Substitutions in a nanobody against a phenylalanine-tRNA ligase B5 domain

The target is the B5 domain of the phenylalanine-tRNA ligase beta subunit from Trichormus variabilis.

Target sequence: TWSRSIFLRLDRVNEVLGPINVGETGELEAKDVERTLTALGCELTPAGEGTWNVSVPPYRYRDLEREIDLIEEVARLYGYDNFCD

Starting nanobody, numbered sequentially along the chain: EVQLLESGGGEVQPGGSLRLSCAASGFTLSSNYLSWYRQAPGKQREWVSTIDPGGSTQYAESVKGRFTISRDNAKNTLYLQMSSLRAEDTAVYYCARLGDSYSDDGPYYNGPVWGQGTLVTVKP

Predicted complex (target, then binder):
């Protein structure tokens, strides 16, 4: 069975979204990305430190096509109020 | 067609060494993220190592210092040099192509391409 996969990088997530005003580090950690996208129904395959191949659930194929789409979903699920700027 | 074929597995004593090969056809290794994974009986497949298009390497903590990923672009072959092998390294090892770039124009619909695996057994 084939499914859509998108390559996702934690550094790019933090670069796009900017710093957070919660937690100790001021940036999202791998566990934050894993928690949010798993809750969305994605399956994450580690591909290195802070890097995943993300399998998208079929009902999201129309709107989750690129890395940026996954980054936007991370922001939405993490909560926009948690980001600075 | 895109294919990956692993070889080089076998039985080895603790502390021994093996080099696994992954011959690629249907695509060029040099522009792709390439990885090794392993799966022990009854366990989930786990990530072992990745080499990126620029040649940077990353390793799972459990194999750092013992395993080396490399590629030979002329032979279109990915390698995993394993040394100081332990019983817990016993697994079927898979190579995978994870993608060629994060291009906006590239194909986004293909998941990883997997080989069929090669068995490594480290005797107790």
């Amino acid at each position: 069975t084939w499914s859509r996969s998108i390559f996702l990088r934690l550094d790019r997530v933090n670069e796009v979204l900017g710093p957070i005003n919660v937690g100790e580090t001021g940036e999202l950690e791998a566990k934050d990305v894993e928690r949010t996208l798993t809750a969305l129904g994605c399956e994450l395959t580690p591909a290195g430190e802070g890097t995943w191949n993300v399998s998208v659930p079929p009902y999201r194929y129309r709107d989750l096509e690129r890395e940026i789409d996954l980054i936007e979903e991370v922001a939405r699920l993490y909560g926009y109020d948690n980001f600075c700027d | 067609e895109v294919q990956l074929l692993e070889s080089g597995g076998g039985e080895v004593q603790p502390g021994g060494s093996l080099r696994l090969s992954c011959a690629a056809s249907g695509f060029t290794l040099s522009s792709n993220y390439l990885s090794w994974y392993r799966q022990a009986p009854g366990k989930q497949r786990e990530w072992v190592s990745t080499i990126d298009p620029g040649g940077s390497t990353q390793y799972a903590e459990s194999v750092k210092g013992r395993f080396t990923i490399s590629r030979d672009n002329a032979k279109n072959t990915l390698y995993l040099q394993m040394s100081s092998l332990r019983a817990e390294d016993t697994a079927v090892y898979y190579c995978a192509r994870l993608g060629d770039s994060y291009s906006d124009d590239g194909p986004y619909y293909n998941g990883p391409v997997w080989g069929q695996g090669t068995l490594v057994t480290v005797k107790p």

Every structure here is computed, and every binding outcome is inferred from those predictions rather than measured.

1. Is N110Q, in the nanobody's CDR3, predicted to help or hurt binding? Neither. N110 only grazes the target's S5, while glutamine, the same amide on a longer stem, rests against the target's W2. Exchanging one contact for the other appears to be worth little, and the starting design remains the incumbent, the best so far and the parent of the next mutant.

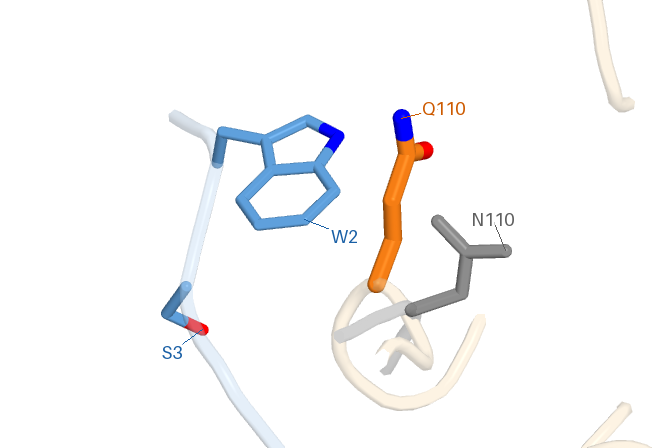
N110Q is shown near target W2 and S3, with the old side chain gray, the new one orange and target residues blue. The close-ups each come from a single predicted structure, whose polar contacts are dashed; only those that persist from model to model count as bonds in the text.

2. Does the CDR3 mutant P112T gain or lose predicted affinity compared with the incumbent? It gains affinity. Proline simply lies against target N53, whereas threonine hydrogen bonds to both S5 and N53, polar residues on the target's strands. Nearby, the backbone of binder G99 gains a hydrogen bond to N53, and binder L98 shifts from target A47 to N53. A small hydroxyl-bearing side chain probably suits this patch because it offers bonds that a proline ring cannot. P112T is carried forward.

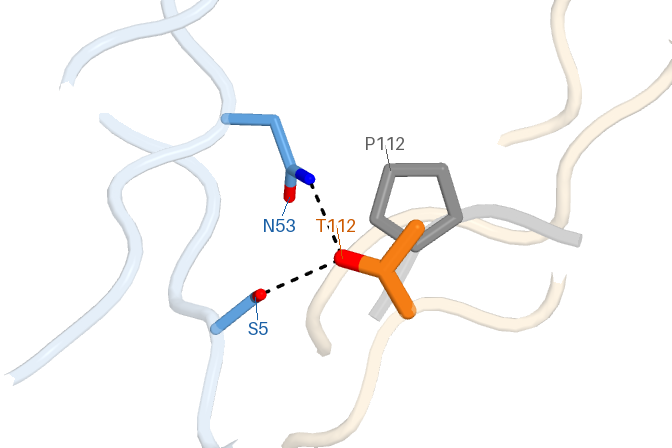
P112T is shown with target S5 and N53.

3. Is predicted binding up, down or flat after Q58Y in CDR2? Far down. In the incumbent, Q58 hydrogen bonds to the backbone of E49 in a target loop. With tyrosine there, the nanobody cannot be placed reliably on the target, so its new contacts are unknown. A rigid aromatic ring plausibly cannot reproduce the bond made by a flexible amide. Q58 stays.

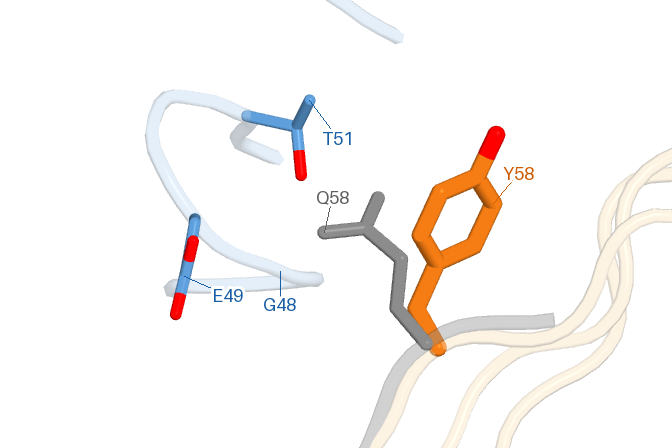
Q58Y is shown near target G48, E49 and T51, with the mutant laid onto the earlier design's pose.

4. After Y33P in CDR1 and Y102D in CDR3, how well is the nanobody expected to bind? Probably far better than before. P33 sits against target F7, as the tyrosine did. Y102's hydrogen bond to target R9 gives way to one between the backbone of D102 and target R66, so the new link is not a salt bridge. Elsewhere, binder Q58 gains a hydrogen bond to target T51, binder S101 settles against target E67, and binder G111 pairs backbones with target S3, while binder Y108 leaves target E65. Shedding bulky rings may let the loops seat more closely, though neither substitution can be credited alone. Both join the incumbent.

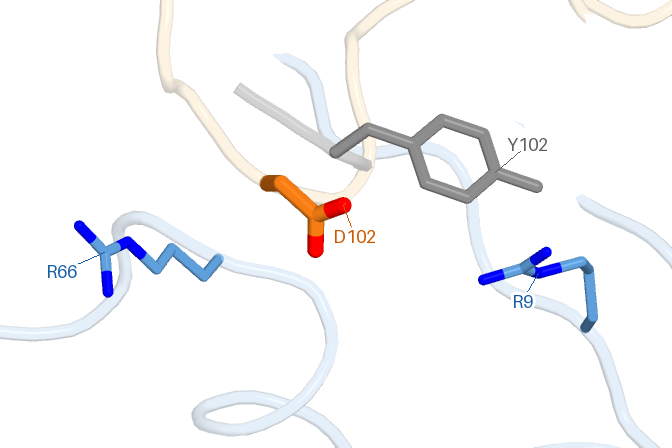
Y102D is shown with target R9 and R66.

5. Do S101R, S103K and N110D, all in CDR3, help or hurt predicted binding? They hurt. S101 hydrogen bonds to the backbones of target F7 and E67, but arginine finds no lasting contact. N110 lies against target R4 and pairs backbones with S5, whereas aspartate only brushes target S3. Position 103 stays marginal, and binder D102 loses its bond to target R66. The lost backbone bonds probably explain the decline, but the blame cannot be divided among the substitutions. None is kept.

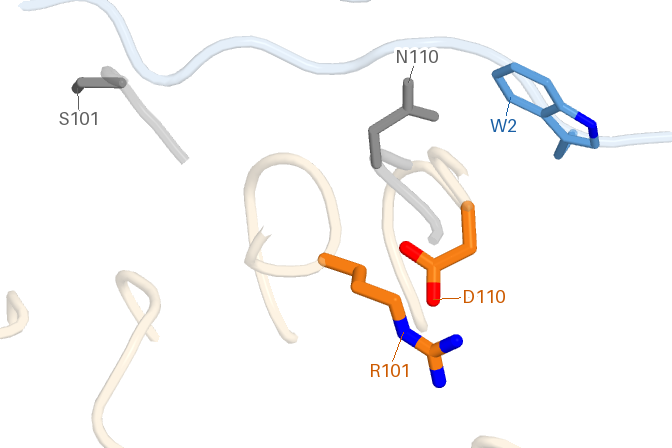
S101R and N110D are shown with target W2, with the old binder laid onto the new pose.

6. With S103R and Y109F in CDR3, does the nanobody gain or lose modelled affinity? Neither; affinity is about the same. S103 skims target E65 and R66, and arginine merely skims E65 despite their opposite charges. Position 109 has no stable contact with or without its hydroxyl. Binder G111 loses its backbone bond to target S3 at no evident cost, and the incumbent stands.

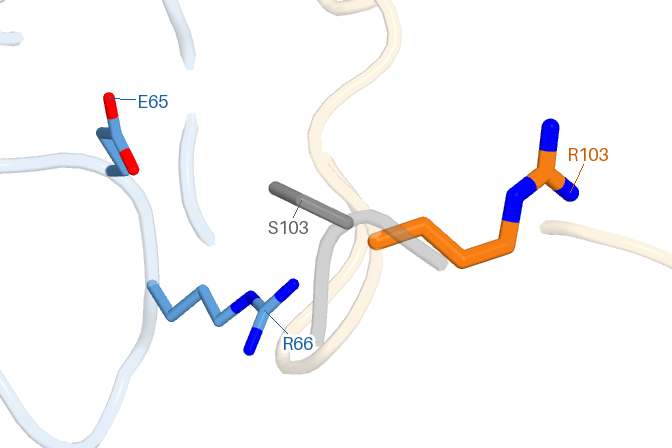
S103R is shown beside target E65 and R66.

7. Up, down or flat: where does computed binding go after L98H and G111W in CDR3? Sharply down. Histidine keeps leucine's contacts with target F7 and N53, and tryptophan spreads over target W2, S3, R4 and Y61. Binder V2 and S101 also pick up target W2 and R66, respectively. However, binder W47 and Q58 lose hydrogen bonds to target A47 and T51, and binder T50 comes away from F7. The large ring may pull the nanobody out of position, or polar histidine may suit F7 poorly. The added contacts evidently do not compensate, and both substitutions are dropped.

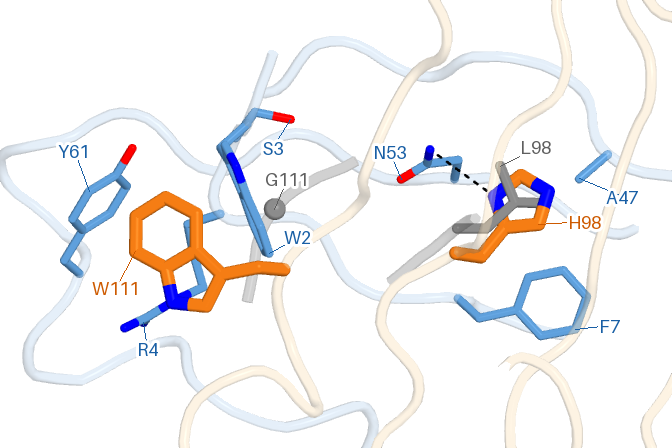
G111W and L98H are shown with target W2, S3, R4, F7, A47, N53 and Y61.

8. How well is the nanobody predicted to bind after Y108E in CDR3? Probably about as well as before. Tyrosine makes only glancing contact with target W2, and glutamate has no regular partner, suggesting that this side chain contributes little. The backbone bonds from binder D102 to target R66 and from binder G111 to target S3 disappear without a clear penalty. The incumbent is unchanged.

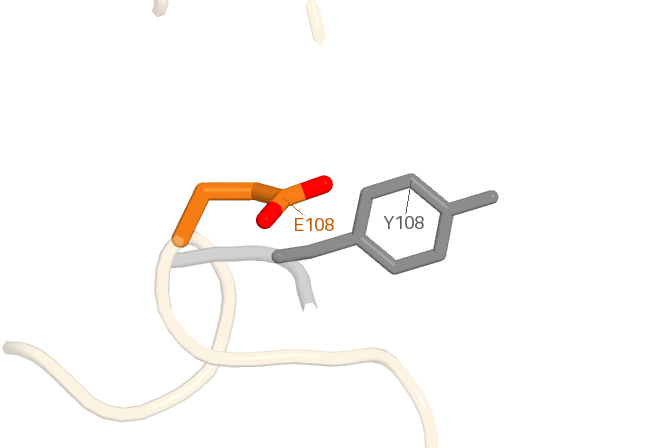
Y108E is shown with no target residue close enough to be drawn.

9. Are the CDR3 substitutions S101N and Y109H expected to help or hurt binding? Neither. Asparagine gives up serine's hydrogen bond to the backbone of target F7, but it nestles against F7 and E67 and keeps the backbone pairing with E67. Position 109 remains disengaged. Binder T50, D102 and G111 lose their respective contacts with target F7, R66 and S3. A compact polar residue at 101 may be tolerated because the E67 pairing survives. Neither substitution is adopted.

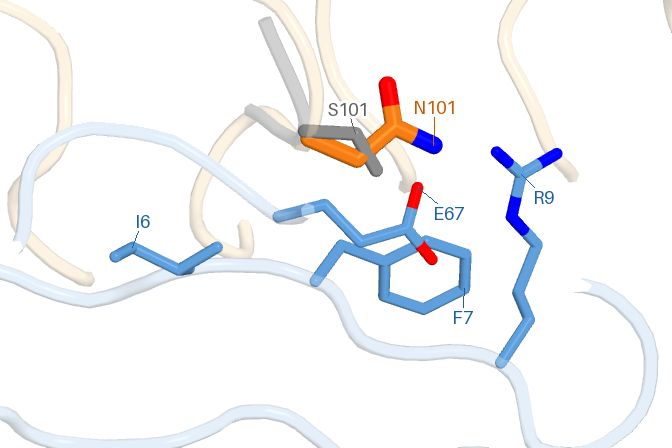
S101N is shown among target I6, F7, R9 and E67.

10. Does the mutant with Y109E and T112P in CDR3 gain or lose predicted affinity? It loses affinity. Restoring proline replaces threonine's hydrogen bonds to target S5 and N53 with faint contacts at S3 and S5, and binder N110 no longer pairs backbones with S5. Glutamate at 109, like tyrosine, has no settled partner. Since P112T helps on its own in mutant 2, its reversal is the likelier cause. The incumbent keeps Y109 and T112.

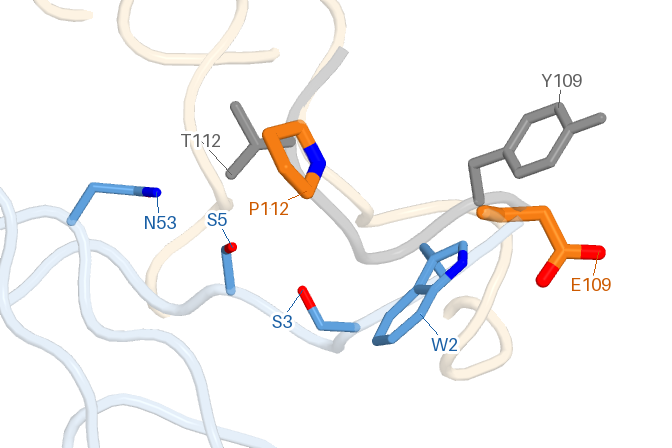
T112P and Y109E are shown with target W2, S3, S5 and N53.

11. Is modelled binding up, down or flat after Q58R in CDR2 with G99F and S101F in CDR3? Down by a wide margin. In the incumbent, Q58 touches target G48 and bonds to E49 and T51, the G99 backbone bonds to target N53, and S101 bridges target F7 and E67. The mutant yields no trustworthy arrangement for comparison. Each new side chain is larger, so crowding is plausible, but no single culprit is isolated. All are discarded.

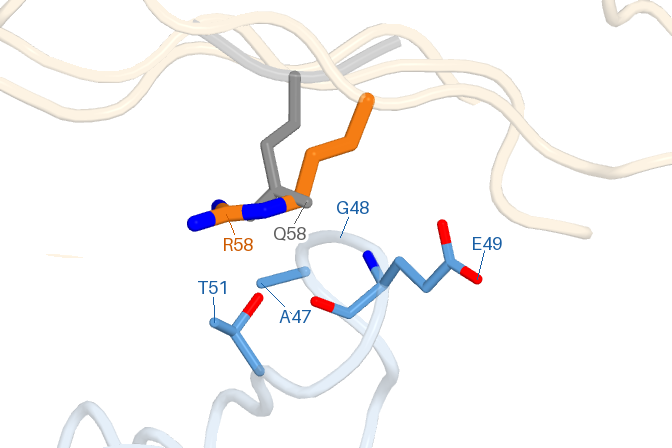
Q58R is shown with target A47, G48, E49 and T51.

12. After P33Y in CDR1 with S101Y and T112K in CDR3, how well is the nanobody expected to bind? Probably far less well than before. The substitutions alter P33 against target F7, S101 at target F7 and E67, and T112 at target S5 and N53, and no dependable complex emerges. Earlier designs accommodate Y33, which casts suspicion on the ring at 101 or the long, charged lysine at 112, although their effects are not separated. The incumbent holds.

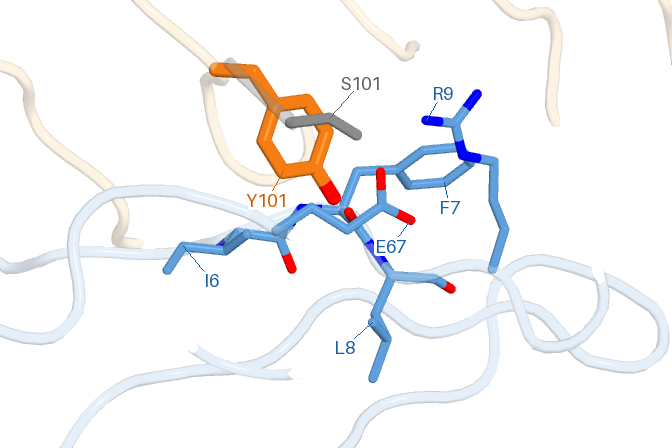
S101Y is shown near target I6, F7, L8, R9 and E67, with the mutant laid onto the earlier design's pose.

13. Does S103M in CDR3 help or hurt computed binding? Neither. Serine hardly reaches target E65 and R66, whereas the longer methionine lies against target R4 and E65. Meanwhile, binder D102 and G111 lose their backbone bonds to target R66 and S3. The changes may cancel, or a nonpolar side chain may gain little between charged loop residues. S103M is not retained.

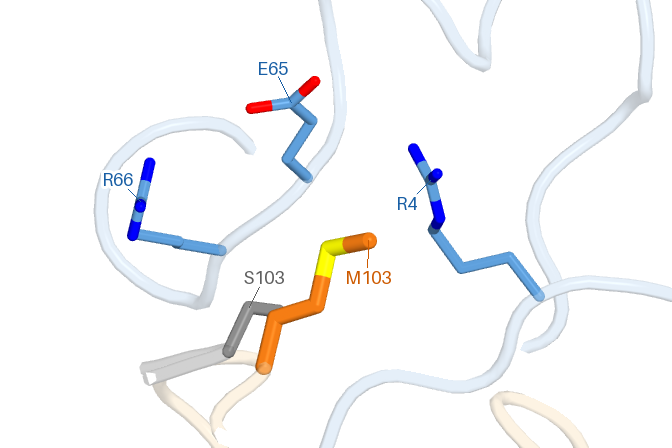
S103M is shown with target R4, E65 and R66.

14. Is affinity predicted to be gained or lost with L98S, S101E and G111H in CDR3? It is lost, and heavily. In the incumbent, L98 covers target F7 and N53, S101 bonds to target F7 and E67, and G111 pairs backbones with target S3. The mutant's placement is too uncertain to show what replaces these contacts. Serine removes nonpolar surface, glutamate could repel E67, and histidine adds bulk where there was no side chain, so any of them might contribute. None goes forward.

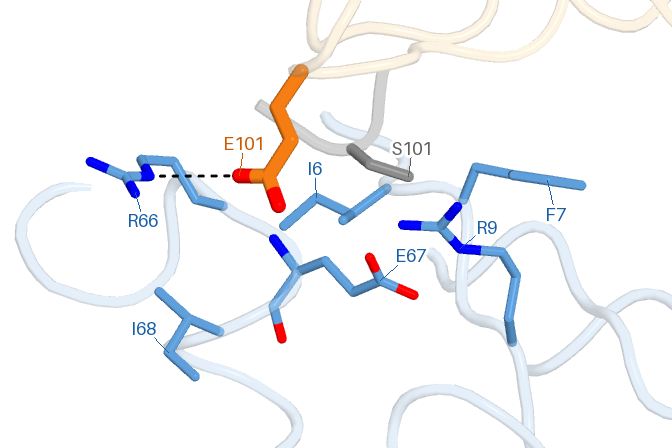
S101E is shown among target I6, F7, R9, R66, E67 and I68.

15. Up, down or flat: what is expected of binding after Q58S in CDR2 with G99W and N110Q in CDR3? Steeply down. No credible binding geometry is found. Serine may be too short to copy Q58's bonds to target E49 and T51, and tryptophan may not fit where the G99 backbone meets target N53. N110Q is neutral in mutant 1, but N110 now engages target R4 and S5, so it cannot be cleared either. The incumbent remains.

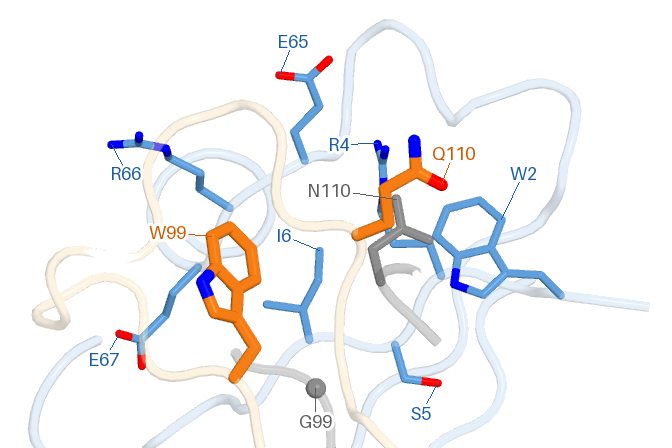
G99W and N110Q are shown with target W2, R4, S5, I6, E65, R66 and E67.

16. How well is the nanobody predicted to bind after D52V in CDR2 with S103G and D105G in CDR3? Probably better than before. D52 has no persistent contact, whereas valine presses against target F7, adding nonpolar surface beside the aromatic ring. G103 grazes target E65 and R66 as serine did, position 105 still has no steady partner, and binder G111 loses its backbone bond to target S3. The valine contact is the most visible explanation, but the glycines could also matter by relaxing the loop or removing a charge. All three substitutions are kept.

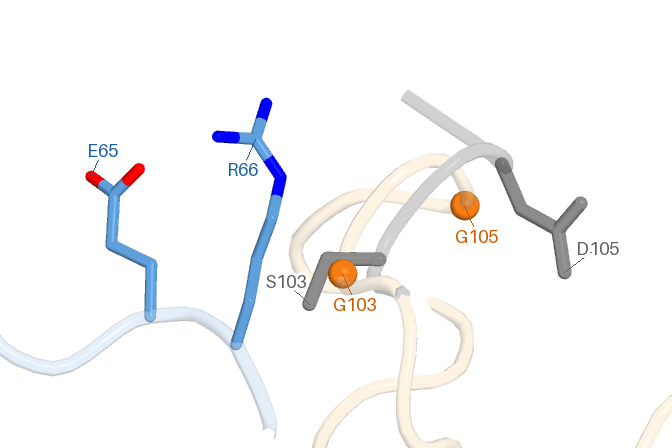
S103G and D105G are shown with target E65 and R66.

Mutant 16 is the best design overall and is predicted to bind far better than the starting nanobody, through a confidently modelled interface. It carries Y33P, D52V, Y102D, S103G, D105G and P112T.

Final sequence: EVQLLESGGGEVQPGGSLRLSCAASGFTLSSNPLSWYRQAPGKQREWVSTIVPGGSTQYAESVKGRFTISRDNAKNTLYLQMSSLRAEDTAVYYCARLGDSDGDGGPYYNGTVWGQGTLVTVKP

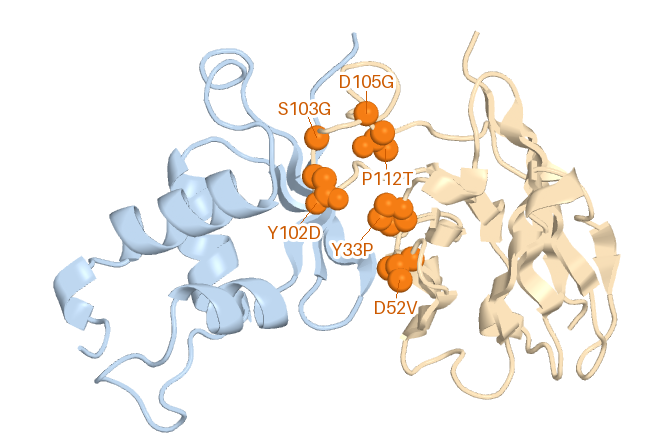
The whole final complex is shown with the target pale blue, the binder pale orange and the side chains that differ from the start as orange spheres.

The predictions favor a binder that surrounds target F7 with compact, largely nonpolar side chains, here P33, T50, V52 and L98. The framework aromatics Y37 and W47 cover target T45 to G48 and, with T50, hydrogen bond to that stretch of backbone, although no mutant tests these three positions. Beside them, glutamine is favored at binder position 58, where it reaches the target's E49 backbone and T51.

In CDR3, the predictions favor small residues and close backbone contact. Binder G99, D100, D102 and N110 use their backbones to bond to target N53, F7, R66 and S5, respectively. Position 101 suits a small polar residue against target F7 and E67, either serine or asparagine, and position 112 suits threonine, which bonds to target S5 and N53. Binder positions 103, 108 and 109 appear tolerant of quite different side chains.

The clearest things to avoid are tyrosine at 58 and proline at 112. With less certainty, because they appear only in combinations, the predictions also disfavor other replacements of Q58, polar residues at 98, bulky residues at 99 or 111, aromatic or charged residues at 101, aspartate at 110 and lysine at 112. Preserving the hydrogen bonds along the target's strands and its A47 to T51 turn appears to matter more than covering extra surface.